A glutamate on one helix of the target draws a cluster of antibody side chains around it. Beside it lies a hydrophobic patch of leucines and alanine, bordered by further acidic residues and a short loop. The target is the 5'-3' exonuclease domain of flap endonuclease Xni from Colwellia psychrerythraea, and the binder is an antibody Fv. All structures and effects on binding described here come from computational prediction, not laboratory measurement.

Target sequence: VKTSQLIDFWTLTGDNTNKIEGVSGIGQVTAAKLLNQYGSLKAILEATDLKDSLAEKLTQSLEQMDLARKLLTLKQDIPLGFNLKDIRLTTSSSA

Starting design: VH: QVQLVQSGAEVKKPGSSVKVSCKASGGKFSHYYFHWVRQAPGQGLEWIGRINAFNGNTNYNQKFKGRATITADKSTSTAYMELSSLRSEDTAVYYCARTRIVGNPKRFYWGQGTLVTVSS VL: QIQLTQSPSSLSASVGDRVTITCSASSSIRYLYWYQQKPGKAPKAWIYYTSTLASGVPSRFSGSGSGTDYTLTISSLQPEDFATYYCQQSSSSSSTFGGGTKVEIK

Predicted structure:
């Protein structure tokens, strides 16, 4: 997946390091295929060619995905915003 | 199991507005689009618009944009449609209908309809 | 916005006749839905996903089509089938109904 798709990817798969749960039954392979095919989570949710079983899984996870995306965006915005605004302070987020 | 129960019939004067309610049960309210469709006497079905009950986003038929307002209240599981600046041609049965938000839309599940009569 | 054109707008047929109703979309769609409506009643879901009959719909009904051209067929018309039939599609931002086809007794 592209760097711009990482929040959508982790929203689908989860992020065990930050204890963020993904969508039940969607692993890394499936999430990557969906994002490569549709471009974004928004586009996946609006797709008219989803299998019913996948559409149902995503429906049942709407609240979880919304929360997870907000948490993942907040985590990314804090380190990225700092690094993007001050090249002189580009310390690694290696921790 | 799915039930959409609409408010009762209304008689309105031209120039006024009407707000029709649609109480939903069965399934989680926020997982659905709620649509409004009307049918004037002897006429076909005309889609007015919809609301995404999860995020509040709306889409309207261009014909009604500016006059129709669709809202939803998660706490009461109720969708609303308000139509302003009523004219006699707005006399119709107004239906609410439900579809899922994600993926290939399933059928419209319909409420019983609400007759709105606009006359002087 | 996708437009649906139903044809014919009305028809008269006898009990036992084969009836075909068409619905043409202005651009390609994936699935079409059909509703039956009798006077004074809300529309009833009749056919989903182009060809899947709703619960309780008699097997004399069938749906077919793809792309822009779709049909509803009644193989042997019965008295209870006299109604108006609507086709319908939904997109991400709108939903569209055909103009309806009224099936009347001859």
């Amino acid at each position: 997946v592209k760097t711009s798709q990482l929040i959508d990817f982790w929203t689908l798969t989860g992020d065990n390091t930050n204890k963020i749960e993904g969508v039940s039954g969607i692993g890394q392979v499936t999430a990557a295929k969906l994002l490569n095919q549709y471009g974004s989570l928004k586009a996946i949710l609006e797709a008219t060619d989803l299998k019913d079983s996948l559409a149902e899984k995503l429906t049942q996870s709407l609240e979880q995905m919304d929360l997870a995306r907000k948490l993942l965006t907040l985590k990314q915005d804090i380190p990225l915003g700092f690094n993007l605004k001050d090249i002189r302070l580009t310390t690694s987020s290696s921790a | 199991q799915v039930q959409l129960v609409q408010s009762g019939a209304e008689v309105k004067k031209p120039g006024s507005s009407v707000k029709v309610s649609c109480k939903a049960s069965g399934g989680k309210f926020s997982h659905y689009y709620f649509h409004w469709v009307r049918q004037a006497p002897g006429q076909g079905l005309e889609w007015i618009g919809r609301i995404n009950a999860f995020n509040g986003n709306t889409n309207y038929n261009q014909k009604f944009k500016g006059r129709a307002t669709i809202t939803a209240d998660k706490s009461t599981s109720t969708a609303y449609m308000e139509l302003s600046s009523l004219r006699s041609e707005d006399t119709a049965v107004y239906y609410c209908a439900r579809t899922r938000i994600v993926g290939n839309p399933k059928r419209f599940y319909w409420g019983q309809g609400t007759l709105v009569t606009v006359s002087s | 916005q996708i437009q649906l054109t139903q044809s014919p707008s009305s028809l008269s047929a006898s009990v036992g006749d084969r009836v075909t109703i068409t619905c043409s979309a202005s651009s390609s769609i994936r699935y079409l839905y059909w509703y039956q409506q009798k006077p004074g009643k809300a529309p009833k879901a009749w056919i989903y996903y182009t060809s899947t009959l709703a619960s309780g719909v008699p097997s004399r009904f069938s749906g077919s089509g793809s792309g822009t051209d779709y049909t509803l067929t009644i193989s042997s018309l019965q008295p209870e089938d006299f109604a108006t039939y609507y086709c319908q599609q939904s997109s991400s931002s709108s939903s569209t109904f055909g103009g309806g086809t009224k099936v009347e007794i001859k």

Numbering runs sequentially along each chain, without an antibody numbering scheme. The prefixes H: and L: mark the binder's heavy and light chains, and unprefixed residues belong to the target.

The glutamate is E63, which forms a salt bridge with H:K28 and hydrogen bonds with H:S30 and H:H31, all in CDR-H1. H:F54 of CDR-H2 rests against L62, E63 and D66. In CDR-H3, H:V102 covers the hydrophobic patch and H:R100 pairs with D52. L:R30 leans on D49 in the target's loop.

## Mutant 1: H:55

The first substitution is N to L at position H:55, and predicted binding worsens greatly. This CDR-H2 asparagine has no steady contact with the target, yet with leucine the antibody cannot be placed reliably. The contacts offer no explanation, although asparagine may help shape the loop that carries H:F54. The starting design is retained.

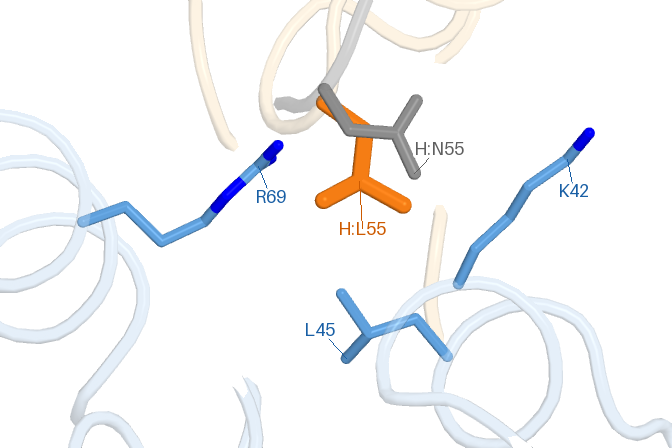
N to L at position H:55 near K42, L45 and R69, with the old binder overlaid on the new pose, the old side chain gray, the new one orange and target residues blue. The close-ups each come from a single predicted structure, whose polar contacts are dashed; a bond that most other predictions lack is treated as absent in the text.

## Mutant 2: H:28

After K to R at position H:28, binding is predicted to be essentially unchanged. Arginine lies against E63 and forms a salt bridge just as lysine does, as might be expected of another long, positive side chain. Elsewhere H:N104 settles against T48. The substitution is not carried forward.

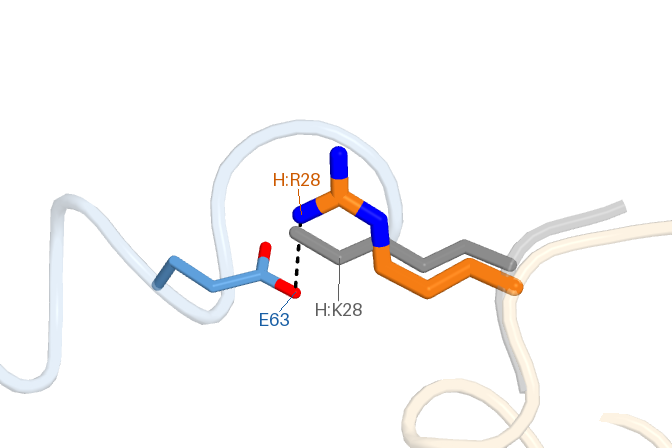
K to R at position H:28, beside E63.

## Mutant 3: H:102 and L:92

This mutant combines V to I at position H:102 with S to D at position L:92. Predicted affinity is maintained. Isoleucine keeps valine's contacts with L45, A55, L58 and L62 but leaves T59. In CDR-L3, serine only grazes E46, and aspartate only grazes E46 and T48.

H:N104 and L:R30 gain hydrogen bonds to the T48 backbone, while H:G103 loses its backbone bond to L45. The trade appears even, and neither substitution is kept.

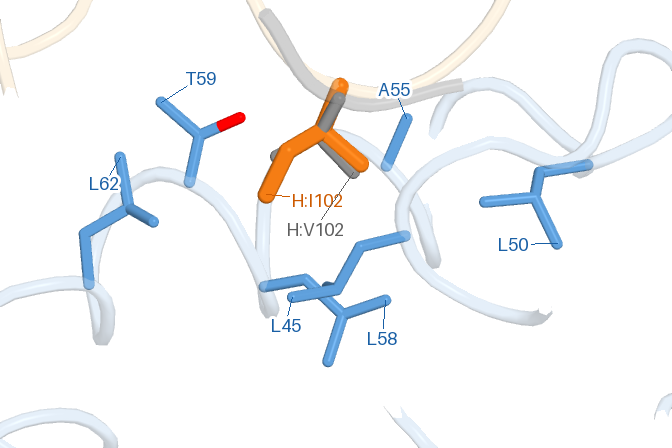
V to I at position H:102, among L45, L50, A55, L58, T59 and L62.

## Mutant 4: H:55 and L:92

The mutant with N to L at position H:55 and S to K at position L:92 is dropped, as it is predicted to bind far worse. Lysine could in principle pair with E46, which the serine brushes, but no dependable pose emerges. The leucine causes a similar failure alone, so little can be learned about the lysine.

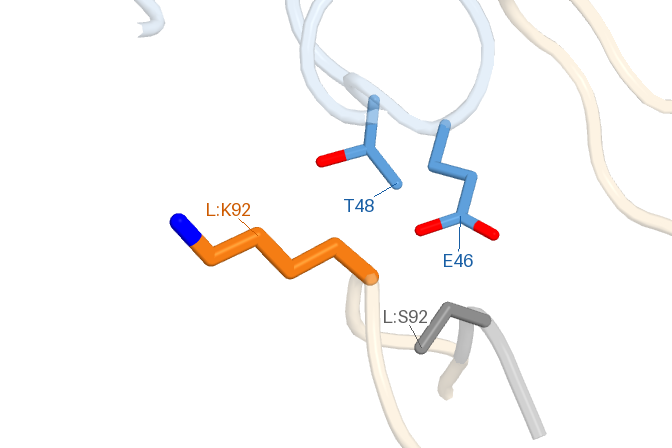
S to K at position L:92, with E46 and T48.

## Mutant 5: H:54

Here the substitution is F to S at position H:54, and modelled binding worsens. The phenyl ring covers L62, E63 and D66, whereas serine scarcely reaches L62 and E63.

The antibody shifts. H:N55 now bonds to D66 and H:K74 pairs with E63, but H:K28 and H:S30 lose their bonds to E63 and H:H31 leaves L62. The ring probably both buries L62 and holds CDR-H1 in register. Phenylalanine stays.

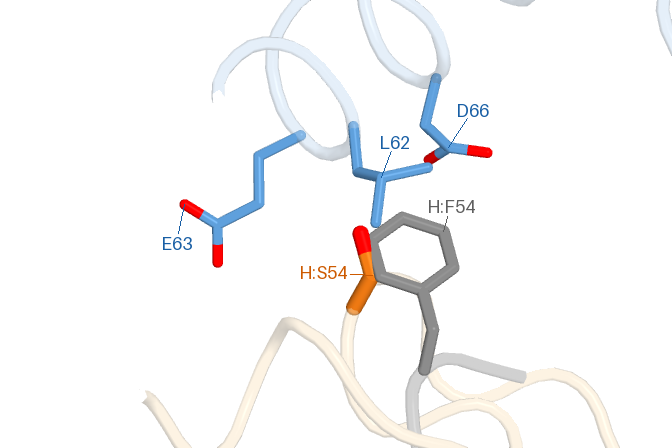
F to S at position H:54, facing L62, E63 and D66.

## Mutant 6: H:104 and L:51

After N to D at position H:104 and S to D at position L:51, predicted binding is reduced. H:N104 skims A47 and T48, and its replacement sits more firmly on T48. Position L:51, in CDR-L2, makes no steady contact in either form.

L:R30 gains a salt bridge to D49, but H:R100 loses its bridge to D52 and H:S30 its bond to E63. Extra negative charge plausibly suits this acidic surface poorly, though the two substitutions cannot be judged separately. Both are discarded.

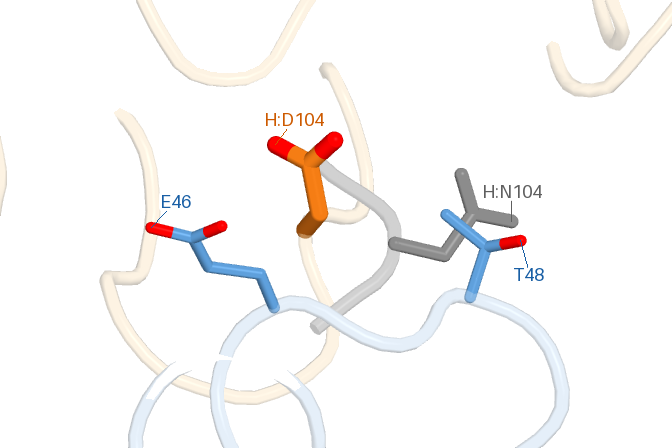
N to D at position H:104 near E46 and T48, with the old binder overlaid on the new pose.

## Mutant 7: H:102 and L:32

This mutant pairs V to I at position H:102 with L to I at position L:32. Predicted affinity improves slightly. H:I102 again contacts L45, A55, L58 and L62 but not T59, and neither residue at L:32, in CDR-L1, engages the target.

Hydrogen bonds form from H:N104 to the T48 backbone and from L:Y49 to D52, while the bond between H:G103 and L45 disappears. The light-chain substitution may act indirectly, but its share is not isolated. The pair is carried forward in the best design so far.

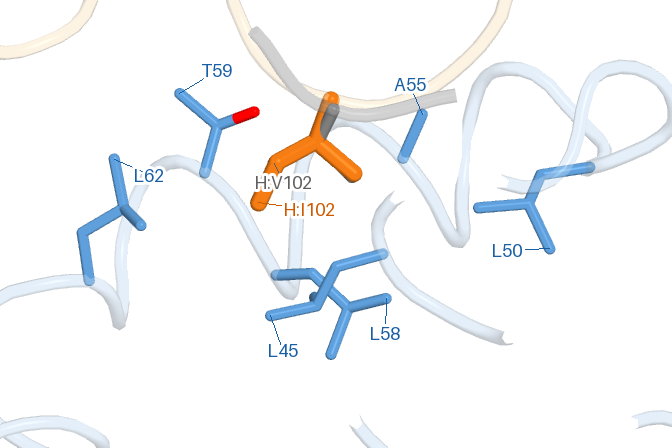
V to I at position H:102, surrounded by L45, L50, A55, L58, T59 and L62.

## Mutant 8: L:49

The mutant with Y to K at position L:49 shows no predicted gain or loss. The CDR-L2 tyrosine touches D52 and hydrogen bonds to it, while lysine finds no steady partner despite its complementary charge. H:K106 moves against D52, perhaps compensating, and H:N104 releases T48. The tyrosine's bond seems dispensable, but the best design so far stands.

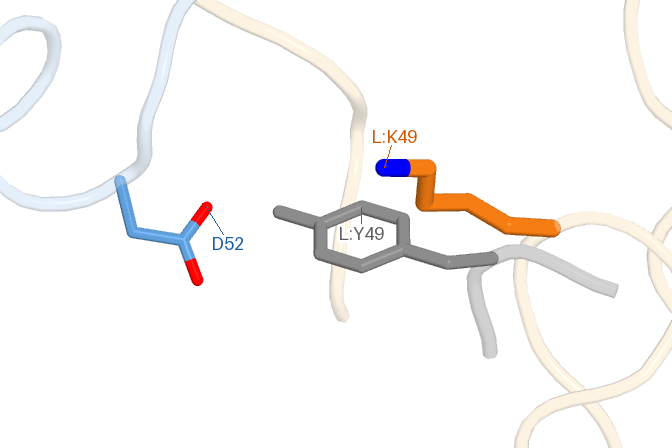
Y to K at position L:49, with D52.

## Mutant 9: H:105 and H:106

The substitutions here are P to R at position H:105 and K to Y at position H:106, and computed binding worsens slightly. In CDR-H3, arginine replaces a proline with no steady contact and takes over the lysine's salt bridge to D52. The tyrosine lies on T48.

H:R100 turns from D52 to E56 and T59, H:H31 stops pressing on E63, and H:N104 loses its bond to T48. The new contacts seem to displace old ones without improving on them. Neither substitution is kept.

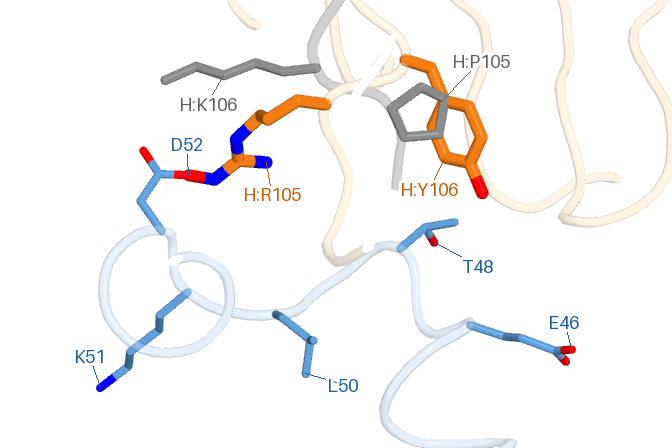
P to R at position H:105 and K to Y at position H:106 near E46, T48, L50, K51 and D52, with the old binder overlaid on the new pose.

## Mutant 10: H:31 and L:30

After H to S at position H:31 and R to T at position L:30, expected binding is about the same. Histidine spans T59, Q60, L62 and E63, whereas serine reaches only T59, bonding to its backbone. Threonine in CDR-L1 gives up arginine's hold on T48 and D49, merely brushing T48.

H:Y32 gains hydrogen bonds to E56 and Q60 and rests on T59, which suggests that a neighbour can make up for a shortened side chain. The best design so far is unchanged.

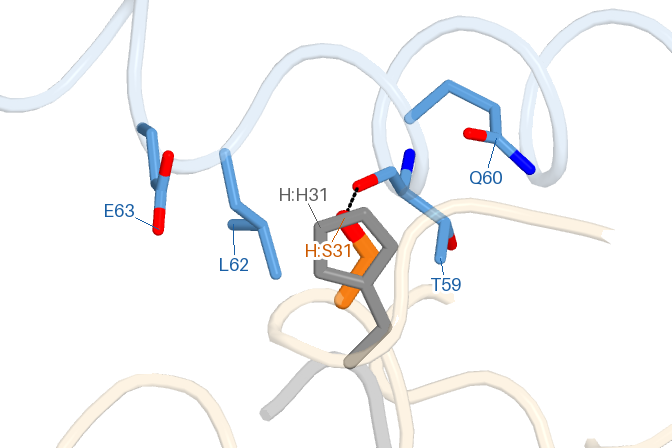
H to S at position H:31, alongside T59, Q60, L62 and E63.

## Mutant 11: H:102

This mutant carries I to T at position H:102. Predicted affinity worsens. Threonine still touches L45, A55 and L58, and it adds hydrogen bonds to T59 and the A55 backbone. However, both it and H:H31 lose L62, which H:I101 now contacts.

A hydroxyl must shed water to enter a hydrophobic patch, and the new bonds probably fail to repay that cost and the lost nonpolar contact. The substitution is rejected.

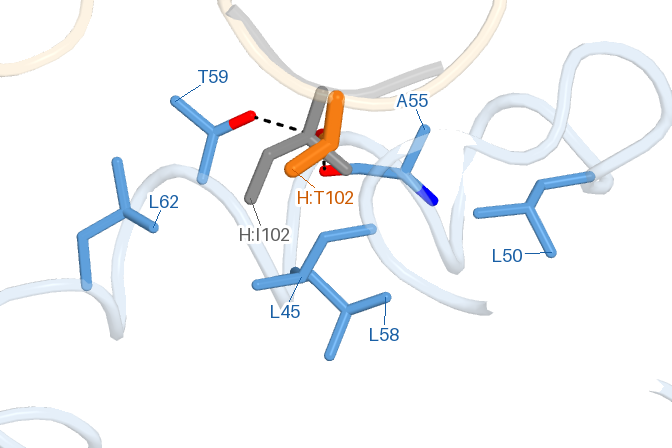
I to T at position H:102, among L45, L50, A55, L58, T59 and L62.

## Mutant 12: L:30

The mutant with R to H at position L:30 is set aside, with slightly weaker predicted binding. Arginine bonds to T48 and lies along T48 and D49, while histidine holds neither. H:N104 also loses its bond to T48, and L:Y49 leaves D52. Gains in CDR-H3, including the restored backbone bond from H:G103 to L45, may limit the cost.

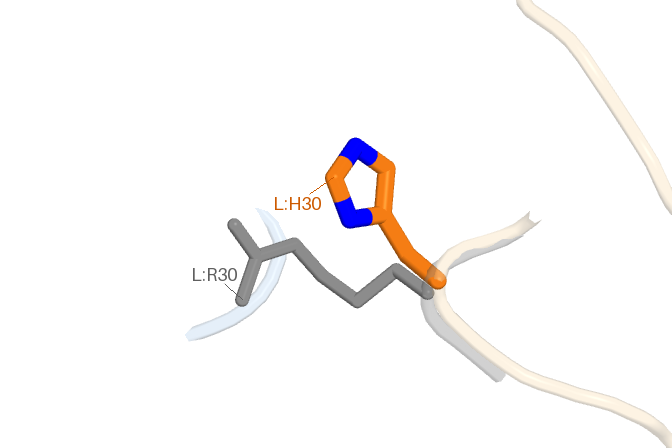
R to H at position L:30, with the old binder overlaid on the new pose and no target residue close enough to draw.

## Mutant 13: H:28

The substitution considered here is K to T at position H:28, and predicted binding holds. Threonine loses the salt bridge and hardly meets E63, while H:H31 eases off E63 and H:N104 leaves T48. Since lysine, arginine and threonine fare alike, this bridge appears to contribute little, as is common for charge pairs open to water. Lysine is retained.

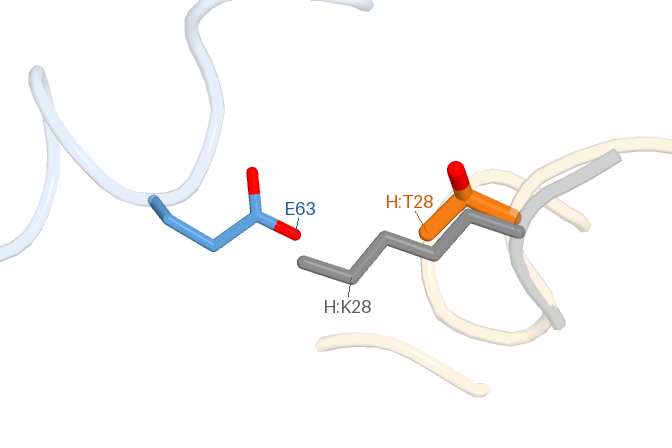
K to T at position H:28, beside E63.

## Mutant 14: H:102 and L:30

After I to P at position H:102 and R to S at position L:30, predicted binding is improved. Proline keeps L45, A55 and L58 and exchanges L62 for L50. Serine abandons arginine's contacts with T48 and D49.

H:Y33 now bonds to the L45 backbone and H:R100 lies against A55 and E56, while the bonds from H:N104 to T48 and L:Y49 to D52 are lost. Proline is nonpolar and restricts the backbone, so it may hold CDR-H3 in a shape that fits the patch, although this mutant cannot apportion the credit. Both substitutions enter the best design so far.

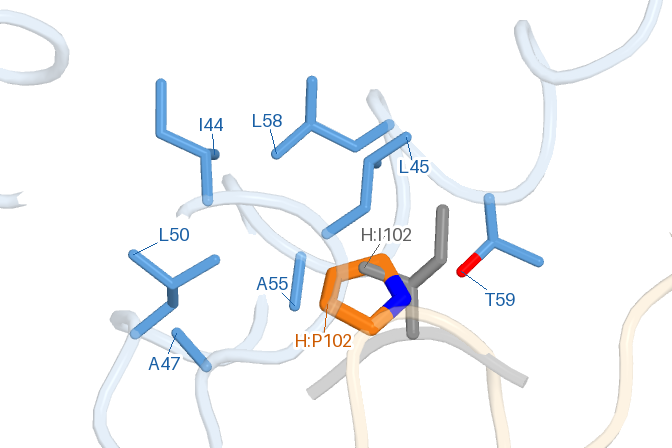
I to P at position H:102, with I44, L45, A47, L50, A55, L58 and T59.

## Mutant 15: H:102 and H:104

This mutant joins P to Q at position H:102 with N to R at position H:104. Predicted affinity falls sharply. Beforehand, proline sits on L45, L50, A55 and L58, and asparagine bonds to D52. Afterwards, the complex is too uncertain for contacts to be assigned. A flexible, polar glutamine on the hydrophobic patch is a likely cause, but the bulky arginine may contribute. Both are discarded.

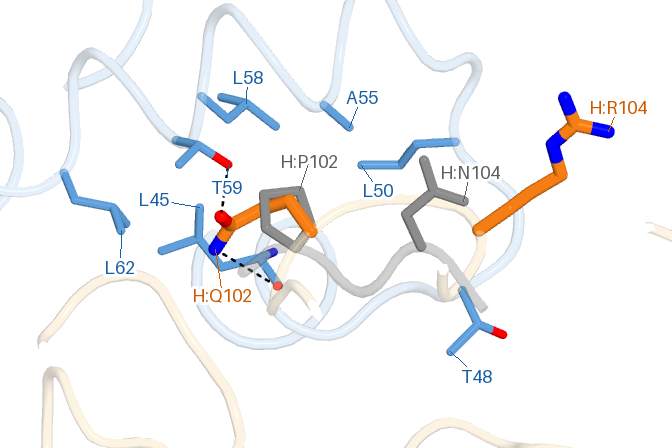
P to Q at position H:102 and N to R at position H:104, with L45, T48, L50, A55, L58, T59 and L62.

## Mutant 16: H:106

The mutant with K to A at position H:106 is kept, as it is predicted to bind far better. In the design it is made from, the lysine no longer has a steady target contact, and alanine makes none either. L:Y49 gains a bond to the T48 backbone, while bonds from H:Y33 to L45, H:G103 to A47 and H:N104 to D52 vanish.

These contacts do not explain so large a gain. Possibly, removing a long, unpaired side chain lets CDR-H3 settle more comfortably. This mutant becomes the best design so far.

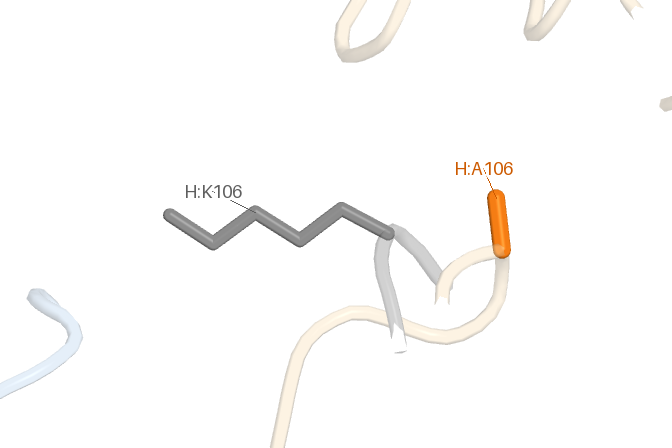
K to A at position H:106, with the old binder overlaid on the new pose and no target residue near enough to show.

## Mutant 17: H:101 and H:102

Here the substitutions are I to V at position H:101 and P to V at position H:102, and modelled binding worsens. H:I101 rests on L62 and bonds through its backbone to T59, whereas the shorter valine only skims L45, T59 and L62. At H:102, valine touches T59 in place of L50.

H:H31 also leaves L62, H:P105 leaves T48, and H:R107 loses a salt bridge to D52, suggesting that the whole CDR-H3 loop sits differently. Neither substitution is carried forward.

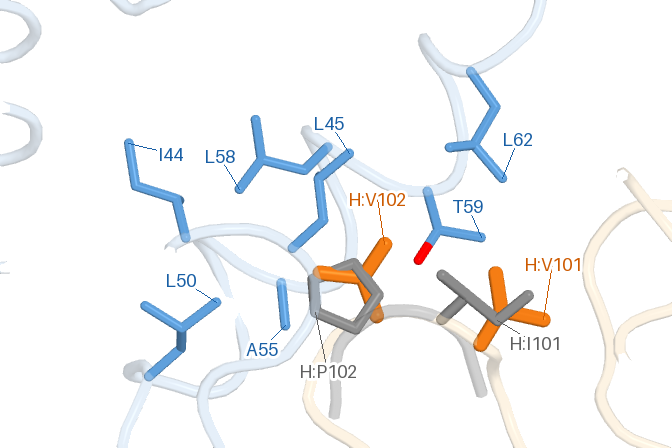
I to V at position H:101 and P to V at position H:102, with I44, L45, L50, A55, L58, T59 and L62.

## Mutant 18: H:54

After F to N at position H:54, predicted binding is reduced. The ring's broad contact with L62, E63 and D66 dwindles to a light touch on L62 and D66. L:S92 gains a bond to the E46 backbone, but H:R107 loses its bridge to D52 and L:Y31 leaves D49. Asparagine and serine both fall short here, which points to a need for a large nonpolar surface. Phenylalanine stays.

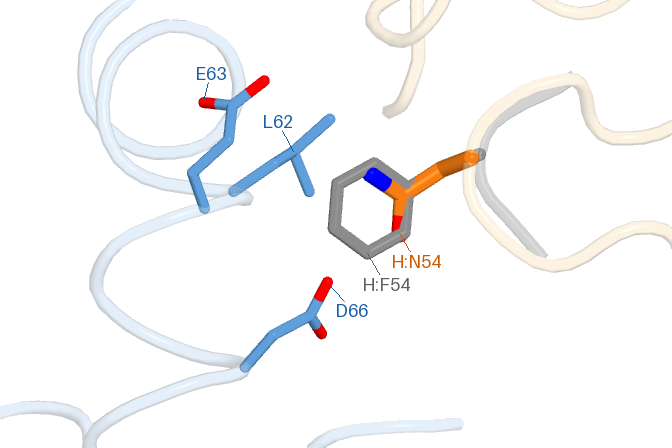
F to N at position H:54, facing L62, E63 and D66.

## Mutant 19: H:102

This mutant carries P to V at position H:102 alone. Predicted affinity worsens greatly. Valine keeps L45, A55 and L58 but trades L50 for T59. Hydrogen bonds appear from its backbone to T59, from H:G103 to L45 and from L:Y49 to D52. Meanwhile H:I101 loses its bond to T59, H:H31 leaves L62 and H:P105 leaves T48.

The comparison isolates proline's value in this background, which probably lies in loop shape and contact with L50, since valine is also hydrophobic. Mutant 17 suffers less, so its valine at H:101 may partly accommodate the change. Proline is retained.

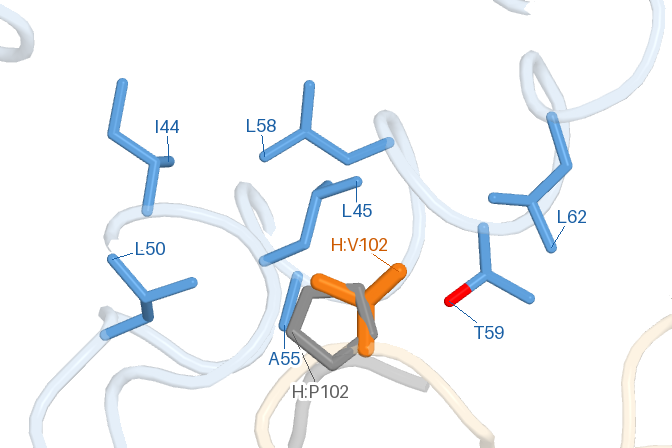
P to V at position H:102, with I44, L45, L50, A55, L58, T59 and L62.

## The resulting design

The best design overall is mutant 16, which has a confidently modelled interface and is predicted to bind far better than the start. It differs by V to P at position H:102, K to A at position H:106, R to S at position L:30 and L to I at position L:32.

Final design: VH: QVQLVQSGAEVKKPGSSVKVSCKASGGKFSHYYFHWVRQAPGQGLEWIGRINAFNGNTNYNQKFKGRATITADKSTSTAYMELSSLRSEDTAVYYCARTRIPGNPARFYWGQGTLVTVSS VL: QIQLTQSPSSLSASVGDRVTITCSASSSISYIYWYQQKPGKAPKAWIYYTSTLASGVPSRFSGSGSGTDYTLTISSLQPEDFATYYCQQSSSSSSTFGGGTKVEIK

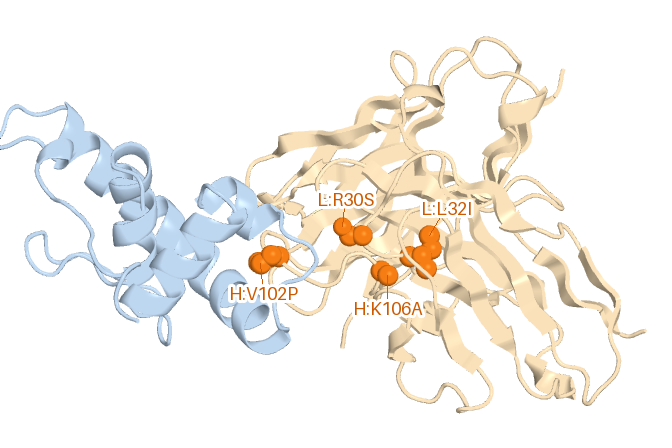
The final complex, with the target pale blue, the binder pale orange and side chains that differ from the start as orange spheres.

## What this target wants

The predictions favor well-fitted nonpolar contact with the target's helices. Proline at H:102 sits on L45, L50, A55 and L58, and a large hydrophobic ring at H:54 covers L62, E63 and D66. H:I101 and H:H31 complete the contact around T59 and L62. With proline in place, they also strongly favor a small alanine over lysine at H:106, although neither steadily touches the target.

Around this core, H:R100 and H:R107 meet D52, with H:R100 also reaching E56, while H:P105, L:Y31 and L:Y49 line the loop at T48 and D49. Some polar contacts look negotiable: in the backgrounds tried, H:28, H:31 and L:49 accept other side chains with little predicted effect.

The predictions argue against small polar residues at H:54, polar residues or a return to valine at H:102, and leucine in place of H:N55. Less certainly, they disfavor added aspartates near this acidic site. Extra hydrogen bonds and salt bridges do not reliably improve predicted binding, so the fit to the hydrophobic patch should come first.